Tuning a minibinder against a Geodia barretti pyrophosphatase

The target is a probable bifunctional dTTP/UTP pyrophosphatase/methyltransferase from the sponge Geodia barretti, possibly just one domain of it. Its site combines a largely hydrophobic groove, an exposed strand edge and nearby loops.

Target sequence: MLGPLKTLLGTRPVVLASASPRRRQILQDVNFPVEIIPSHFEETLDKAAFPQPWRYVEETALGKAKEVAGRLGDRQDWAVVIGADTVVVLDNKILEKPGSDARAREMLTSLSGRQHTVFTGLALVWKGGERVSHEATLVSFAPLTPQVIDSYLSSGEPLDKAGAYP

Starting binder, 86 residues: DEEEALQRFLFFLLFPFALERVLDLAPPFKDDDGDAVFIVTEVTFYFGDRSVTFRFEPDDDGRDFVYWEFDDPGFYFDGDGFFRFR

This is the structural model for those sequences.
């Protein structure tokens, strides 16, 4: 499946427009040469301007990839720039990172015993063009007791994550 | 051709990128007593008209989890840690 792509790319690296170690590992696990250039594209897009959350995540992924591709300039030793973004959606609203334990508790309580959607946007930018798409993942939470929520919050992880979970 | 190959690459990457967000949720978290607590019970990934569902249940001792796939027999786990469709 990837043979024609590897022939096409040759030895030129795939550029990942992200500092994410997990995203880097995905590319390394499929044996693509990877160069990491974290994007300077801020999440400046107005979420309210996107009634469909998957469009927001696609545009953000594309913005990250195009920002890095622009910085590559006249370099000829790269094959494609990859941008990515992920959002957690409940009740048609993109959940923000909590800023406090109190906010994280509200978010986890809202997700408890319910299904929500995670959208992942992915963009490829190369010298001949660009492509963007998204994936929708449905995630079901167990009913969460206050004790479970308290234990999870004590780990510190939820404060840094959109939707209050990793 | 280049566009088609890159489109297939995009599609190939969508699932592992989406999966990584959820894999950190899949293992049970341990409470203060050391008991496994499952936050996520089910995850369904959609790609076109195909989907795959993972269900997470505690084992008999409550210390680990089980997942399974149920809607596409061409779906498999490769030796490099990636799930794939045949």

The binder lays its first helix in the groove, against target Leu5, Ile26, Ile82, Leu122 and Leu124, while its third strand pairs with the target backbone at Ala136, Leu138 and Ser140. All structures and effects on binding here come from computation, not experiment. Mutations always refer to the binder, and each design is built on and compared with the working design, the best so far.

The first design is L25N/E42W. Binder Leu25, late in the first helix, rests against target Tyr165 and Pro166, and Glu42 pairs backbones with target Ser140. The result is predicted to bind far more weakly and is dropped. Asn25 hydrogen bonds to the Pro166 backbone but leaves Tyr165, while Trp42 keeps the pairing and adds contact with target Gln115 and Leu138. Uncovering Tyr165 may be costly, though either mutation could be responsible.

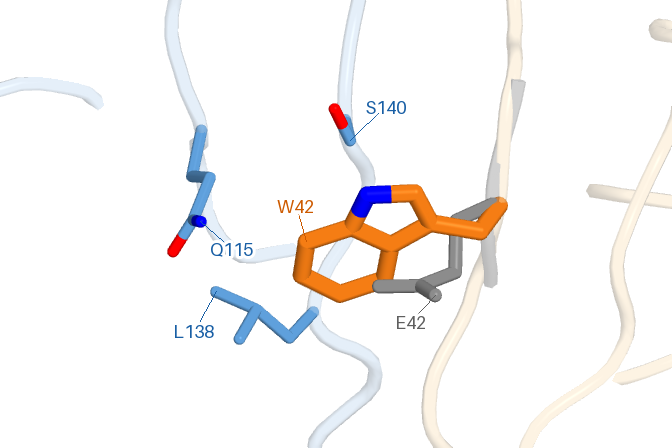
E42W beside target Gln115, Leu138 and Ser140, with the old side chain gray, the new one orange and target residues blue. These views use one predicted model apiece and draw its polar contacts as dashes; a bond that most other predictions lack is treated as absent in the text.

Y46Q changes a binder strand residue that touches target Leu138 and uses its backbone to bond with Glu135 and Ala136. Predicted binding stays about the same, so the mutation is not kept. Glutamine preserves all these contacts, suggesting that the ring is dispensable.

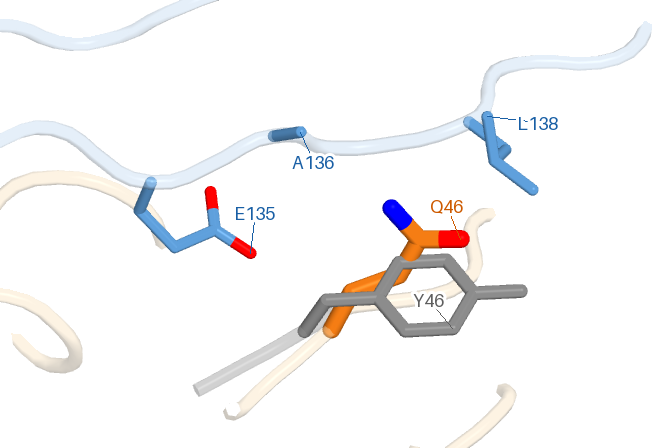
Y46Q with target Glu135, Ala136 and Leu138.

Next comes E20W, where the binder's helical glutamate lies against target Arg22. No real change in binding is predicted, and Glu20 stays. Tryptophan reaches both Arg22 and target Ile26, but the extra surface apparently buys little.

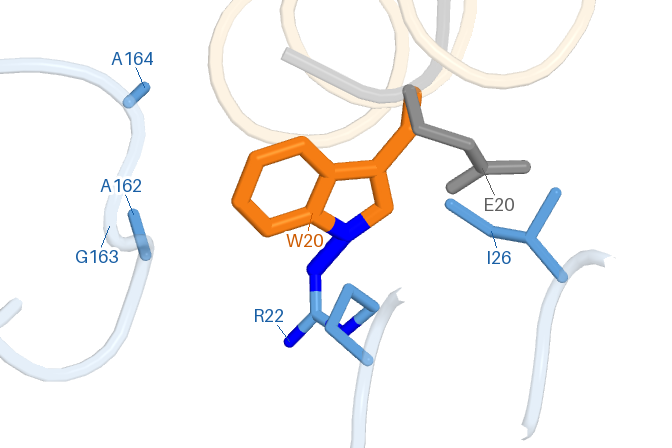
E20W near target Arg22, Ile26 and Ala162 to Ala164.

F12V/F82H replaces two binder phenylalanines. Phe12 in the first helix touches target Leu2 and Val30, and Phe82 in the last strand touches Asp29 and Val30. The design is predicted to bind about as well and is set aside. Val12 retains only Leu2, and His82 has no stable contact, so covering this rim of the groove seems optional.

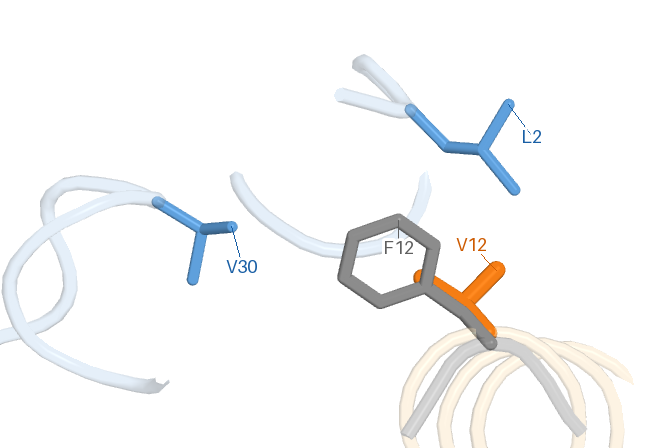
F12V with target Leu2 and Val30.

A18Y/E42T enlarges a binder helix residue that touches target Glu135 and revisits the strand position paired with Ser140. Together the mutations are predicted to impair binding, and both are discarded. Tyr18 contacts and hydrogen bonds to target Thr120, while Thr42 adds a bond to Ser140. Farther off, binder Glu3 loses its salt bridge to target Arg131. The bulky tyrosine might disturb how the helix sits, but the threonine cannot be cleared of blame.

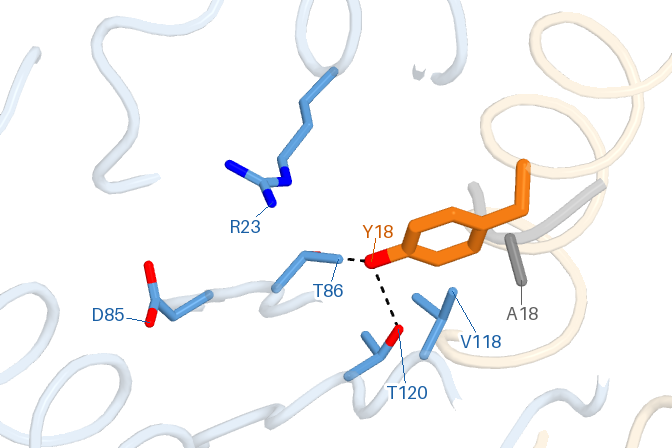
A18Y near target Arg23, Thr86, Val118 and Thr120, with the old binder overlaid on the new pose.

Y46F/D80S removes the hydroxyl from the binder tyrosine beside target Leu138 and changes a loop aspartate with no steady target contact. Predicted binding is essentially unchanged, and neither is adopted. Phe46 keeps the tyrosine's contacts, and Ser80 only grazes target Asp29. As with glutamine, position 46 seems to work mainly through its backbone.

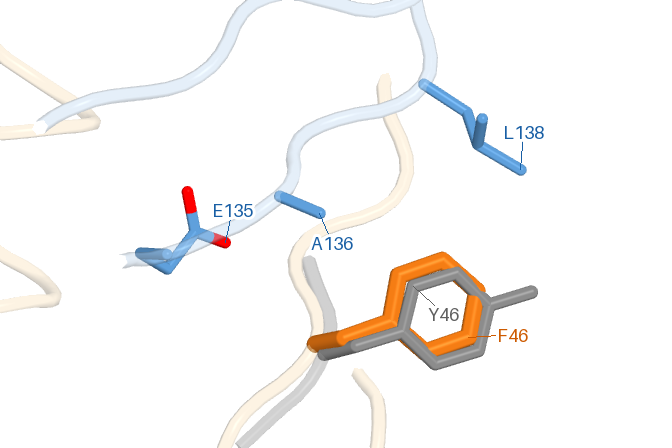
Y46F with target Glu135, Ala136 and Leu138.

E20D/D24G alters two acids on the binder helix. Glu20 lies against target Arg22, while Asp24 forms a salt bridge with it and touches Pro166. The design is predicted to bind much as before and is not kept. Gly24 merely brushes target Lys161, but Asp20 takes over the salt bridge and also touches Ile26. One acid may be standing in for the other.

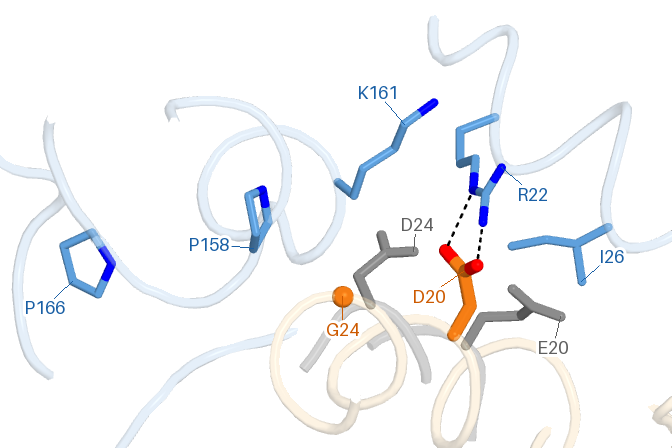
E20D and D24G near target Arg22, Ile26, Lys161 and Pro166.

L10M/P16R changes two more residues of that helix. Binder Leu10 sits against target Leu122, Leu124 and Arg131 through Ser133, and Pro16 touches Ile26. This pair is predicted to improve binding and becomes the working design. Met10 keeps the leucine's partners except Ser133, Arg16 still touches Ile26, and binder Leu13 now reaches target Ile82. Proline cannot donate a helical backbone hydrogen bond, so replacing it may let the helix settle. Flexible methionine could also fit better, and the two effects cannot be separated.

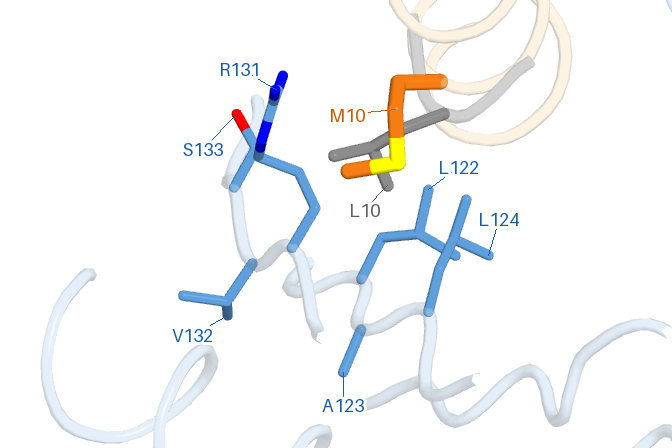
L10M against target Leu122, Leu124 and Arg131 to Ser133.

R21F replaces a binder helix arginine that touches target Thr86 and lies near the like charge of Arg23. Binding is predicted to hold steady, so Arg21 remains. Phenylalanine removes the charge and meets target Thr86, Val88 and Val118. That looks like a better chemical match, and the contacts do not explain why nothing is gained.

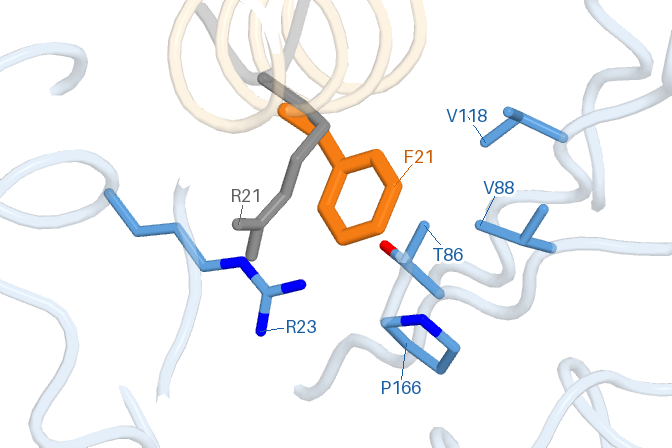
R21F among target Arg23, Thr86, Val88, Val118 and Pro166.

In F29M/F45I, the binder's first strand gives up a ring that touches target Ser151 and Tyr152, and its third strand one that touches Glu135 and Thr137. Predicted binding hardly moves, and the pair is left behind. Met29 holds on to Tyr152, while Ile45 only skims the target strand. Neither ring appears essential.

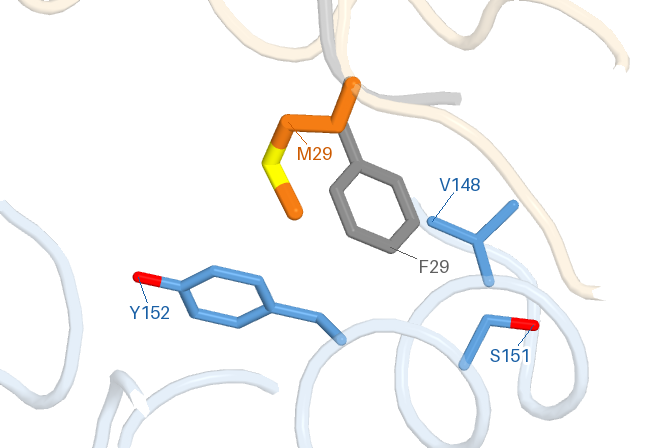
F29M with target Val148, Ser151 and Tyr152.

T41S trims a binder strand residue that hydrogen bonds to the backbone of target Ser140 and touches Ala142. The prediction is for similar binding, and Thr41 stays. Serine reproduces these interactions, so the methyl group probably contributes little.

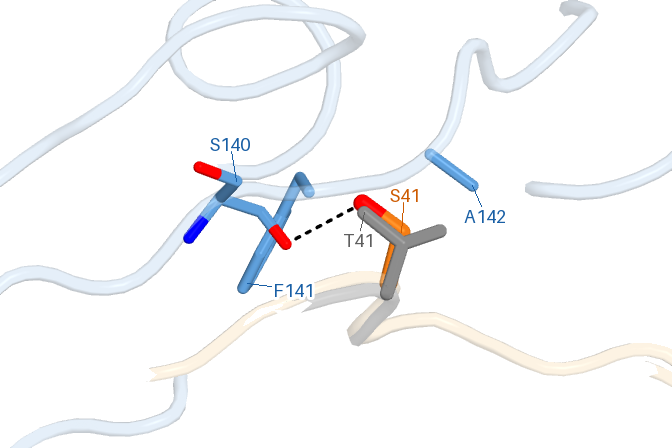
T41S with target Ser140, Phe141 and Ala142.

F12W/T41G removes that side chain beside target Ser140 and Ala142 altogether and enlarges binder Phe12, which now touches target Leu2, Ile26 and Val30. This design is predicted to bind about equally well and is not taken forward. Trp12 keeps Ile26 and Val30, and Gly41 retains only the backbone pairing. Unless the mutations offset each other, that pairing seems to be what counts at position 41.

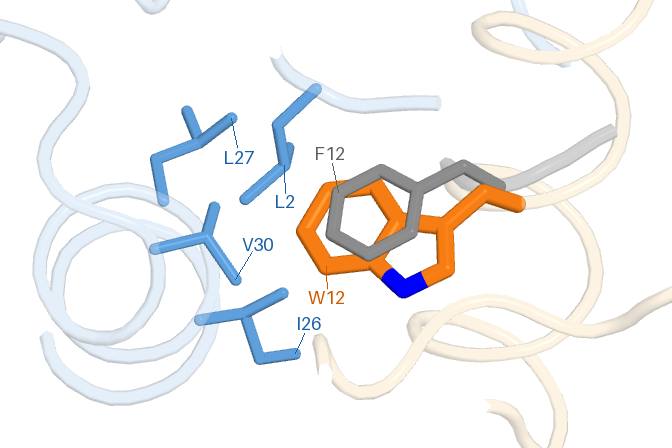
F12W with target Leu2, Ile26, Leu27 and Val30.

E3D/I39N shortens the binder's salt bridge partner for target Arg131 and makes a loop residue polar. Ile39 nestles against target Phe141 and Tyr152 and pairs backbones with Ala142. The design is predicted to bind more weakly and is dropped. Asp3 keeps the salt bridge, while Asn39 keeps the backbone bond and touches target Leu144 but leaves both aromatics. Lost hydrophobic contact is the likelier cause, although I39N is not tested alone.

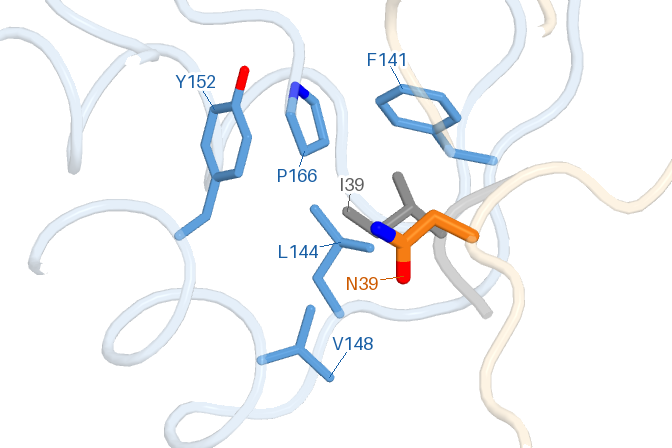
I39N near target Phe141, Leu144, Val148 and Tyr152.

L25R returns to binder Leu25, which in the working design touches target Tyr165. The mutation is predicted to improve binding and is carried forward. Arg25 lies along target Ala164 and Tyr165, hydrogen bonds to the backbones of Ala164 and Pro166, and bonds to Tyr152 through its own backbone. Arginine can plausibly cover the tyrosine with its long stem while its tip reaches backbone carbonyls, whereas the shorter asparagine tried earlier loses Tyr165. The gain comes despite the nearby positive charge of target Lys97.

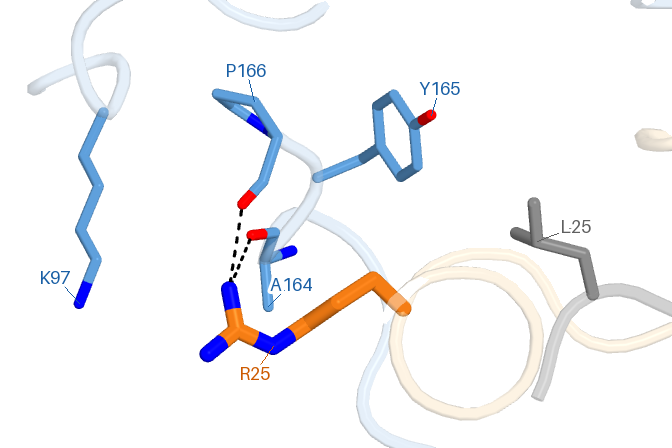
L25R with target Lys97, Ala164, Tyr165 and Pro166, with the old binder overlaid on the new pose.

V40S/D78L changes binder Val40, a loop residue against target Val139 and Phe141, and Asp78, a strand residue that grazes target Met1. The pair is predicted to impair binding severely and is discarded. Ser40 forms a backbone bond with target Ser140 but loses both hydrophobic partners, while Leu78 still hardly reaches Met1. The whole pose shifts, and binder Phe17 loses target Ala84. Val40 may be an anchor, though an effect of Leu78 on the binder's fold cannot be excluded.

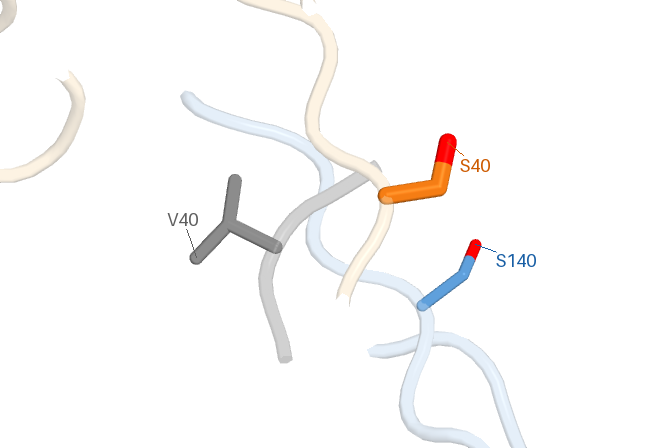
V40S beside target Ser140, with the old binder overlaid on the new pose.

The best design overall is L10M/P16R/L25R, which is predicted to bind more tightly than the start and has a confidently modelled interface.

Final sequence: DEEEALQRFMFFLLFRFALERVLDRAPPFKDDDGDAVFIVTEVTFYFGDRSVTFRFEPDDDGRDFVYWEFDDPGFYFDGDGFFRFR

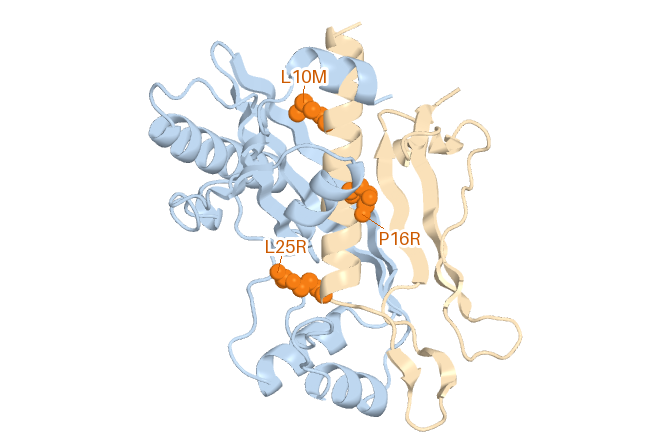
The final complex, with the target pale blue, the binder pale orange and side chains that differ from the start as orange spheres.

For this target, the predictions favor a helix that fills the groove with hydrophobic side chains: binder Phe9, Met10, Leu13, Leu14 and Phe17, though only position 10 is varied among them. Methionine there and arginine in place of Pro16 are favored as a pair. The clearest single preference is Arg25, long enough to cover target Tyr165 and donate hydrogen bonds to the surrounding backbone. Acids facing target Arg22 and Arg131 are sensible to retain, although their value is not isolated.

Along the strand edge, the predictions favor backbone pairing with target Leu138 and Ser140, preceded by hydrophobic residues at binder positions 39 and 40 to cover target Val139, Phe141 and Tyr152. Binder positions 12, 20, 21, 29, 41, 45, 46 and 82 tolerate the substitutions tried, with no predicted reward for new aromatic contacts. The things to avoid are small polar residues at 25, 39 or 40, a bulky residue at 18, and tryptophan or threonine at 42, with the caveat that each of these warnings comes from a double mutation.